A minibinder against a PqqD family protein from Microbacterium

The target, a PqqD family protein from Microbacterium or possibly one domain of it, had this sequence: MTHSTPVWQRSPGIGWTRDGSTAYIALPARMTPFAVIRLSDVGVAIWELIDGLRDEDEIVSEIVRVWEADEADVRPTVASFIDALATKGVVQPSDG

The starting design, a 63-residue minibinder, had this sequence: MLILDKIKGKYRIKVEREKIDGLIIQTITLYILGPKFKNGVEIEIINIFKTEKEADEYLKQFL

Predicted complex (target, then binder):
């Protein structure tokens, strides 16, 4: 296929819920000391786009389109966001 | 109670603690620095510890 970078997905077995413009992600104790991650606004939008169907470029494109933002601003922000969440184990590359 | 608030690399890192029912609630807020969207892009990590020693140890990874 045409993906040159991984397709990203929310990690299996991670529970989360959305309340309006806020999302809460529960990290089980076996992964880290008990933790909740709270996201809001554009962070929720990025989180929901990490759906196992989009690579980073596609996520960036959708945020640029929907939020009418400058790609040069969006791309590094999305990259840092994904990196932070991947480090905590709540997102991961889809399949091998 | 504010523990620290500083800029490290691409992030502003704010750490707050609150003691509730003998447990320590630590909130680490990562603000992704750079051009901001509407309300900014931030990630809050909320942990619960039994002791401040445990909270301090966990915090070392961000210092």
């Amino acid at each position: 296929m045409t993906h040159s970078t991984p397709v990203w997905q929310r990690s299996p077995g991670i529970g989360w819920t959305r309340d309006g413009s806020t999302a809460y992600i529960a990290l089980p104790a076996r992964m880290t000391p008990f933790a909740v991650i709270r996201l809001s606004d554009v962070g929720v939008a990025i989180w929901e786009l990490i759906d196992g169907l989009r690579d980073e470029d596609e996520i960036v494109s959708e945020i640029v389109r929907v939020w009418e933002a400058d790609e040069a601003d969006v791309r590094p922000t999305v990259a840092s966001f994904i990196d932070a969440l991947a480090t905590k184990g709540v997102v991961q590359p889809s399949d091998g | 109670m504010l523990i620290l608030d500083k800029i490290k690399g691409k992030y502003r890192i704010k750490v707050e603690r609150e003691k509730i029912d003998g447990l320590i609630i630590q909130t680490i807020t990562l603000y992704i620095l750079g051009p901001k969207f509407k309300n900014g892009v931030e990630i809050e990590i909320i942990n619960i510890f039994k002791t401040e020693k445990e909270a301090d140890e966990y915090l070392k990874q961000f210092l």

The site combined an exposed strand with a helical face. The binder's fourth strand paired with the target's backbone at Val36 and Arg38, and its side chains met a hydrophobic patch formed by target Leu39, Val42, Phe81 and Leu85. A binder loop lay near target Asp73 at one end of the site, and the binder's helix reached target Lys88 at the other. All structures and binding effects described here were computed, not measured. Each mutant was made from the working design, the best design up to that point, and compared with it.

1. Met1Gly removed the side chain at the start of the binder's first strand, which had no lasting contact with the target. The swap seemed to help predicted binding and was carried forward. Gly1 also stayed clear of the target, so the contacts did not explain the gain.

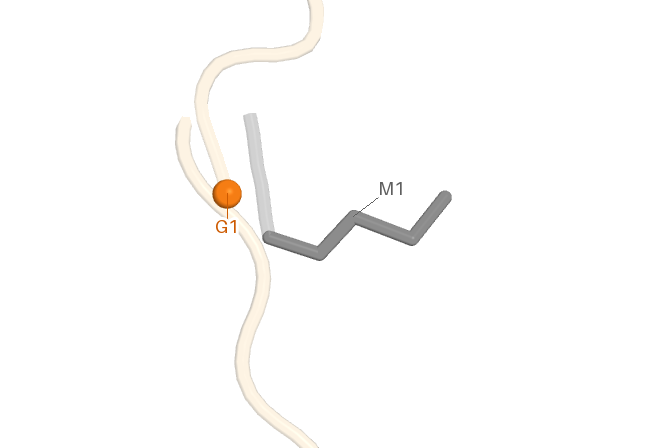
Met1Gly is shown in the colours of all the close-ups (old side chain gray, new one orange, target residues blue), with no target residue near enough to draw. Each close-up shows one of several predicted models, with close polar atoms joined by dashes; the discussion ignores those that don't recur across predictions.

2. Lys36Met/Ile43Leu altered a loop lysine that grazed target Asp73 and a fourth-strand isoleucine seated against target Leu39, Phe81 and Leu85. Modelled binding worsened, and the pair was dropped. Met36 lay against target Asp73 and Val74, while Leu43 exchanged target Phe81 for Ile37. Binder Tyr11 and Phe37 also lost packing. Leucine's different branching may have fitted the patch less well, but either swap could have been responsible.

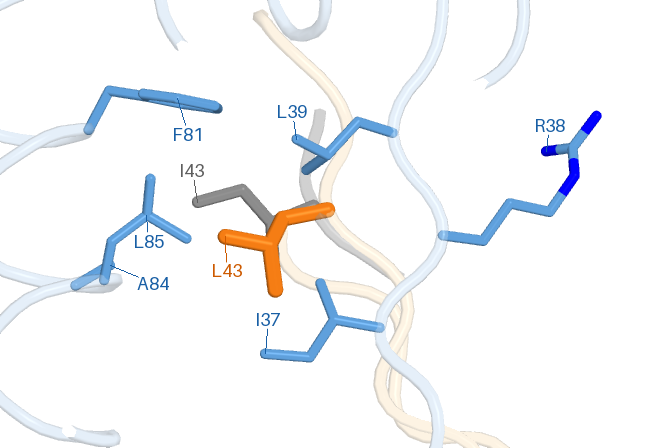
Ile43Leu is shown with target Ile37, Leu39, Phe81 and Leu85.

3. Gly34Ser added a small polar side chain at a loop position that had no regular partner on the target. The mutant's predicted interaction roughly matched that of the working design, which stayed unchanged. Ser34 only brushed target Asp73 and Thr77, apparently too lightly to matter.

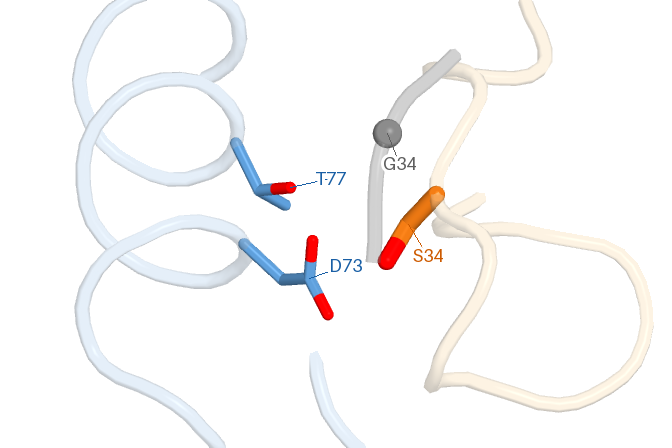
Gly34Ser is shown beside target Asp73 and Thr77.

4. Phe37Tyr/Ile46Val changed a loop ring nestled among target Val42, Ile63, Ala69, Val74 and Thr77, and a strand residue whose backbone paired with target Val36. Computed binding was far worse than that of the working design, and both swaps were discarded. Val46 kept the backbone bond, but Tyr37 retained only target Val42, and binder Tyr11 lost its contacts with target Ala84 and the Ser80 backbone. A hydroxyl was probably costly in so nonpolar a recess, although the smaller valine may also have contributed.

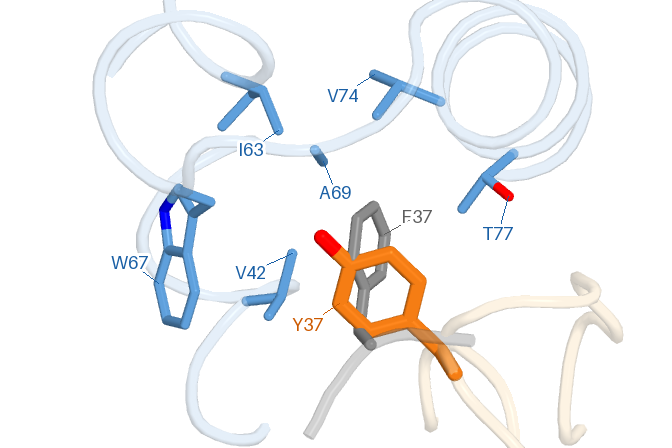
Phe37Tyr is shown among target Val42, Ile63, Trp67, Ala69, Val74 and Thr77.

5. Leu30Ile/Phe62Tyr replaced a third-strand leucine that skimmed target Ala84 and a helix phenylalanine resting against target Lys88. The pair appeared to leave predicted affinity where it was and was not adopted. Ile30 made no persistent contact, and Tyr62 hydrogen-bonded to the lysine, perhaps an even trade of packing for a polar bond.

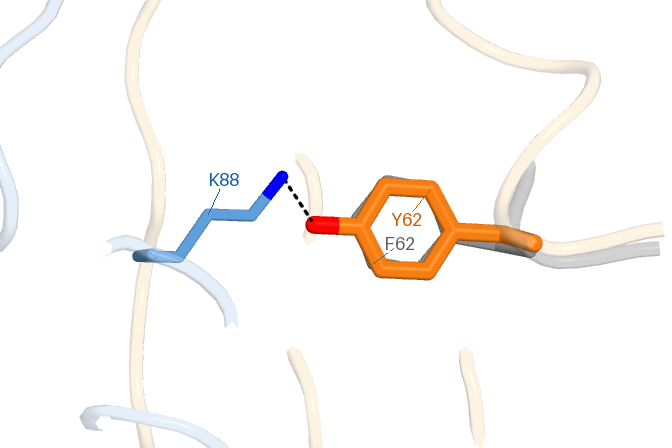
Phe62Tyr is shown next to target Lys88.

6. Asn39Leu put a hydrophobic side chain in place of a loop asparagine that had only glancing contact with target Asp41. The swap was predicted to benefit binding and entered the working design. The new leucine settled against target Val42, Val74 and Thr77, with a backbone hydrogen bond to Asp73. Binder Pro35 now reached target Pro76, and binder Lys36 touched target Ala72 and formed a salt bridge with Asp70. Meanwhile binder Phe37 left target Val42, Ala69 and Val74. The leucine seemingly took over much of the ring's role, in a loop arrangement that also engaged the target's acidic residues.

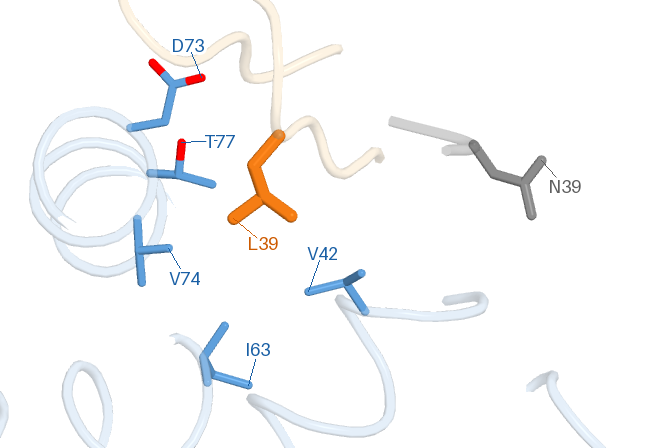
Asn39Leu is shown with target Val42, Ile63, Asp73, Val74 and Thr77, with the old binder laid onto the new pose.

7. Gly34Ser/Ile48Val changed the loop glycine, by now just touching target Asp73 and Thr77, and a fourth-strand isoleucine lying on target Phe34. The pair seemed to help computed binding, and both swaps were kept. Ser34 pressed against target Asp73 and hydrogen-bonded to it, whereas Val48 only grazed Phe34. Binder Tyr11 gained packing against target Ser80, and binder Lys36 left target Ala72. The rearranged loop may have positioned serine for a bond it had not made in mutant 3, but its effect was not separated from valine's.

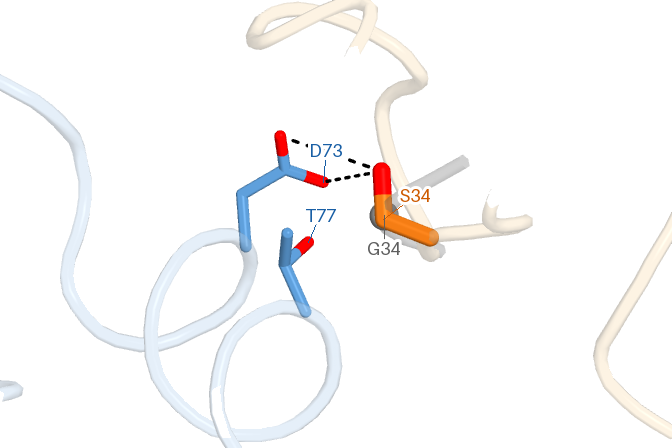
Gly34Ser is shown with target Asp73 and Thr77.

8. Lys6Val removed a charge from a first-strand position with no sustained target contact. Predicted binding held, and the working design retained its lysine. Valine generally suits strands, but it too lay outside the interface, which probably explained the indifference.

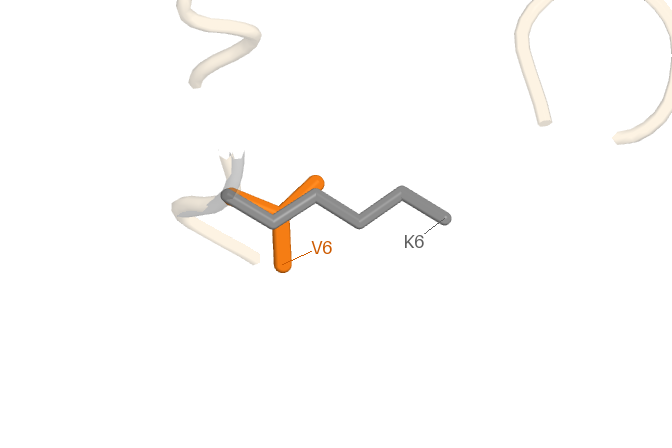
Lys6Val is shown with no target residue close enough to draw.

9. Pro35Ser/Leu39Phe altered two loop residues, the proline lying against target Asp73 and Pro76 and the leucine against target Val74 and Thr77. Modelled binding was worse than that of the working design, and the mutant was set aside. Ser35 hydrogen-bonded to target Asp73 but did not reach Pro76. Phe39 spread farther, onto target Val42, Ile63, Ala69 and Asp73, while binder Lys36 lost its backbone bond to Asp73. Losing proline's rigidity or accommodating the larger ring may have disturbed the loop enough to outweigh the wider contact.

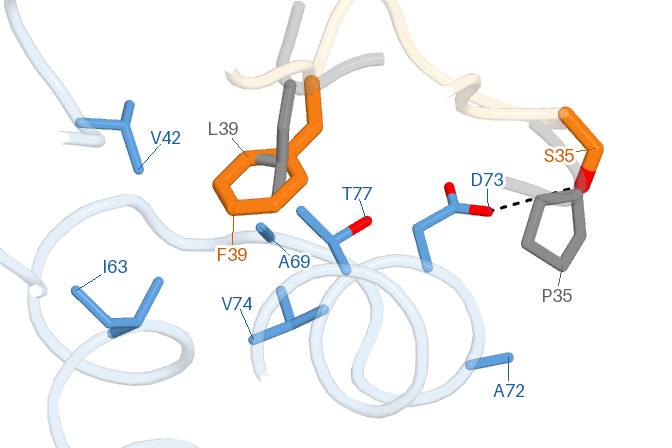
Pro35Ser/Leu39Phe is shown with target Val42, Ile63, Ala69, Asp73, Val74 and Thr77.

10. Tyr11Phe/Pro35Leu replaced the same proline and a second-strand tyrosine that lay against target Ser80 and Ala84 and hydrogen-bonded to the Ser80 backbone. The pair appeared to lower predicted affinity and was rejected. Phe11 preserved the packing but had no hydroxyl for the bond. Leu35 made a backbone bond to target Asp73 without reproducing proline's packing. Either loss could have mattered, though the result again fitted a role for proline in shaping the loop.

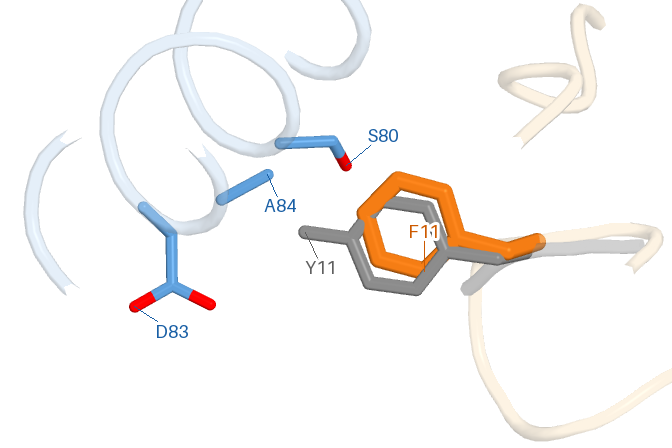
Tyr11Phe is shown beside target Ser80, Asp83 and Ala84.

11. Gln61Asp introduced an acid at a helix position that hydrogen-bonded to target Lys88. The swap was predicted to be neutral for binding and was not retained. Aspartate, perhaps too short, formed no salt bridge or other stable contact with the target. The glutamine's bond was presumably worth little.

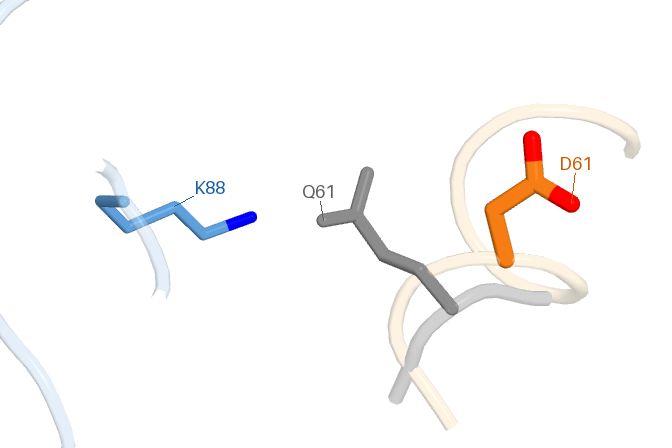
Gln61Asp is shown near target Lys88.

12. Val41Phe enlarged a fourth-strand residue tucked against target Val42, Thr77 and Phe81. The swap was predicted to be severely detrimental to binding, and valine stayed. The ring kept those partners and reached target Ile46, and binder Phe37 regained target Ala69 and Val74. However, binder Lys10 lost its salt bridge to target Asp83, binder Lys36 its backbone bond to Asp73, and binder Leu39 its contact with Val74. The extra bulk probably wedged the surrounding interface out of position.

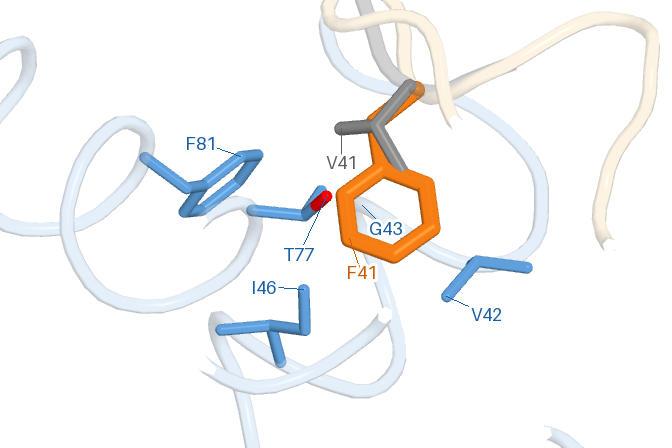
Val41Phe is shown among target Val42, Gly43, Ile46, Thr77 and Phe81.

13. Ile43Gly/Glu44Trp removed the side chain covering target Leu39, Phe81 and Leu85, and replaced a glutamate that held target Arg38 through backbone pairing, packing and a salt bridge. The pair seemed to hurt predicted binding badly and was discarded. No reliable bound arrangement emerged, so new contacts could not be assigned. Uncovering the patch, loosening the strand with glycine and losing the charge pair were all plausible causes.

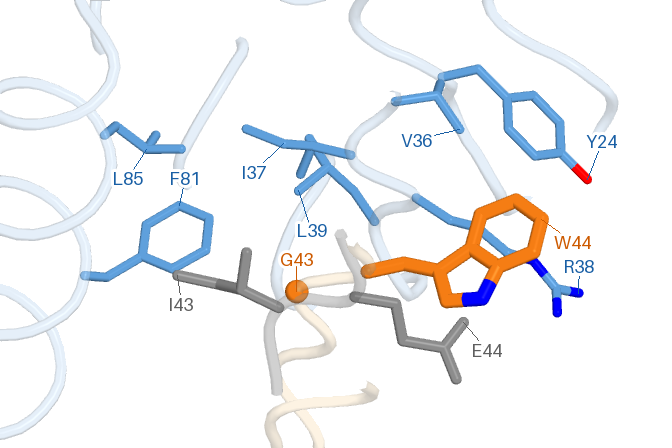
Ile43Gly/Glu44Trp is shown with target Val36, Arg38, Leu39, Phe81 and Leu85.

14. Ser34Asn/Ile46Val changed the serine bonded to target Asp73 and the strand residue paired with target Val36. Computed binding worsened sharply, and neither swap was kept. Asn34 bonded to target Thr77 and the backbone of Asp73, while Val46 preserved the strand pairing. Binder Phe37 gained packing, but binder Lys36 lost its bonds to target Asp70 and Asp73, and binder Leu39 left Val74. Asparagine may have displaced the loop. Still, Ile46Val had also accompanied the large decline in mutant 4 and could not be excused.

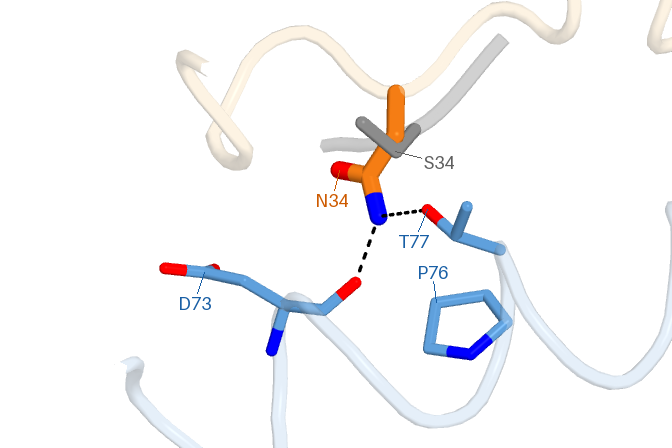
Ser34Asn is shown beside target Asp73, Pro76 and Thr77.

15. Ile43Trp placed the largest side chain where isoleucine met target Leu39, Phe81 and Leu85. The mutant's predicted interaction was far weaker than that of the working design, and isoleucine remained. The binder could not be placed on the target with confidence. The indole was probably too large to fit beside the paired strands, suggesting that hydrophobicity alone was insufficient here.

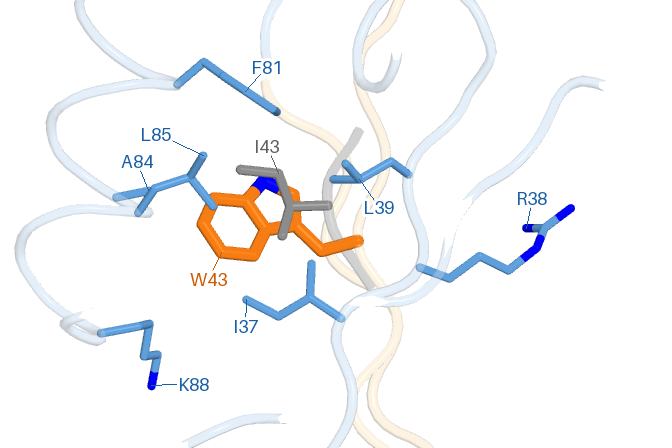
Ile43Trp is shown with target Ile37, Leu39, Phe81, Leu85 and Lys88.

16. Lys10Glu/Ser34Asp put acids at two loop positions, where lysine had touched target Ser80 and formed a salt bridge with Asp83, and serine had bonded to target Asp73. Modelled binding was far worse than that of the working design, and the pair was dropped. Glu10 and Asp34 hydrogen-bonded to target Ser80 and Thr77 respectively, but the salt bridge vanished and Asp34 sat against the like charge of Asp73. Binder Lys36 again lost its bonds as Phe37 gained packing. Repulsion from this acidic face was the likely cause, though each swap's share was unknown.

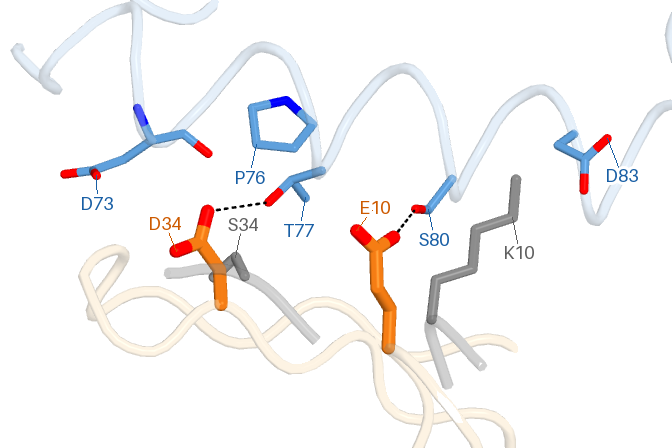
Lys10Glu/Ser34Asp is shown with target Asp73, Pro76, Thr77, Ser80 and Asp83.

17. Ile32Val shortened a third-strand residue lying across target Thr77, Ser80 and Phe81. The swap appeared to leave predicted affinity about the same and was not taken up. Val32 reached only Thr77, so the other contacts seemed to contribute little.

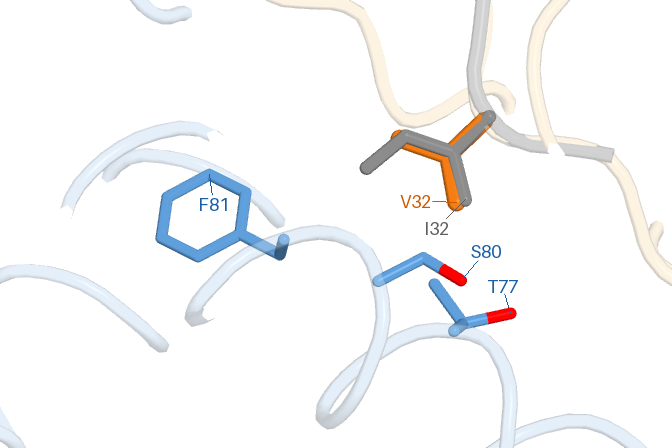
Ile32Val is shown beside target Thr77, Ser80 and Phe81.

18. Phe37Gly/Phe62Tyr removed a loop ring that by now merely brushed target Asp73, and added a hydroxyl to the helix ring resting on target Lys88. The pair was predicted to benefit binding and was adopted. Gly37 still grazed Asp73, and Tyr62 hydrogen-bonded to Lys88. With binder Leu39 covering the nonpolar surface, glycine may have relaxed the loop at little cost. The neutral result of mutant 5, which included Phe62Tyr, fitted that reading, but neither swap was tested alone.

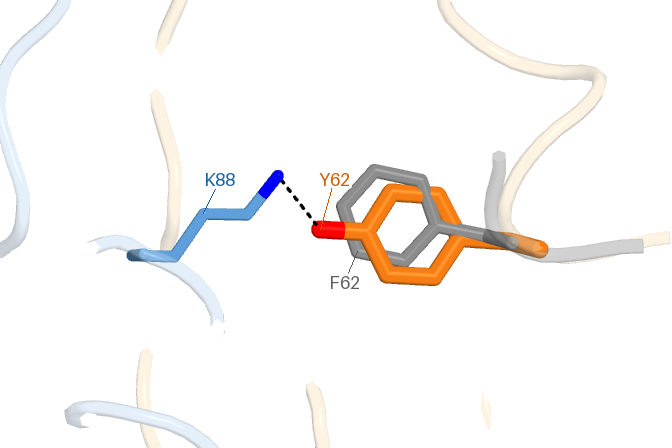
Phe62Tyr is shown with target Lys88.

The best design overall was mutant 18, which carried Met1Gly/Gly34Ser/Phe37Gly/Asn39Leu/Ile48Val/Phe62Tyr. It had a confidently modelled interface and was predicted to bind far better than the starting design.

Its sequence was: GLILDKIKGKYRIKVEREKIDGLIIQTITLYILSPKGKLGVEIEIINVFKTEKEADEYLKQYL

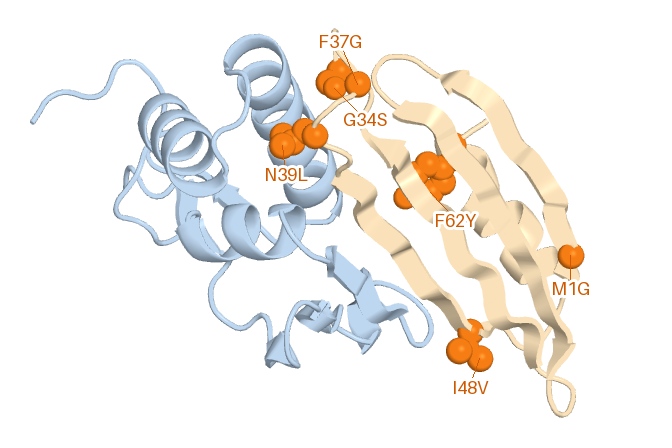
The whole final complex is shown with the target pale blue, the binder pale orange and the side chains that differ from the start as orange spheres.

Against this target, the predictions favored a binder strand paired with target Phe34, Val36 and Arg38, presenting moderately sized aliphatic side chains, Val41 and Ile43, to the patch around target Phe81. Aromatic enlargement at either position was heavily penalized. Binder Glu44 complemented target Arg38, binder Tyr11 bonded to the backbone of target Ser80, and binder Ile46 seemed safer than valine, although all three were changed only in paired swaps.

Along the helical face, the predictions favored leucine at binder position 39 against target Val42, Val74 and Thr77. In that setting, the best loop had a small hydrogen-bond donor, Ser34, facing target Asp73, a rigid Pro35 against target Pro76, and a positive Lys36 near target Asp70, and it no longer needed a ring at position 37. Acids at binder positions 10 and 34 were strongly disfavored together, whereas position 32 and the contacts with target Lys88 tolerated some change. Added contact did not improve predicted binding in any mutant that also broke the loop's backbone bond from Lys36 to target Asp73.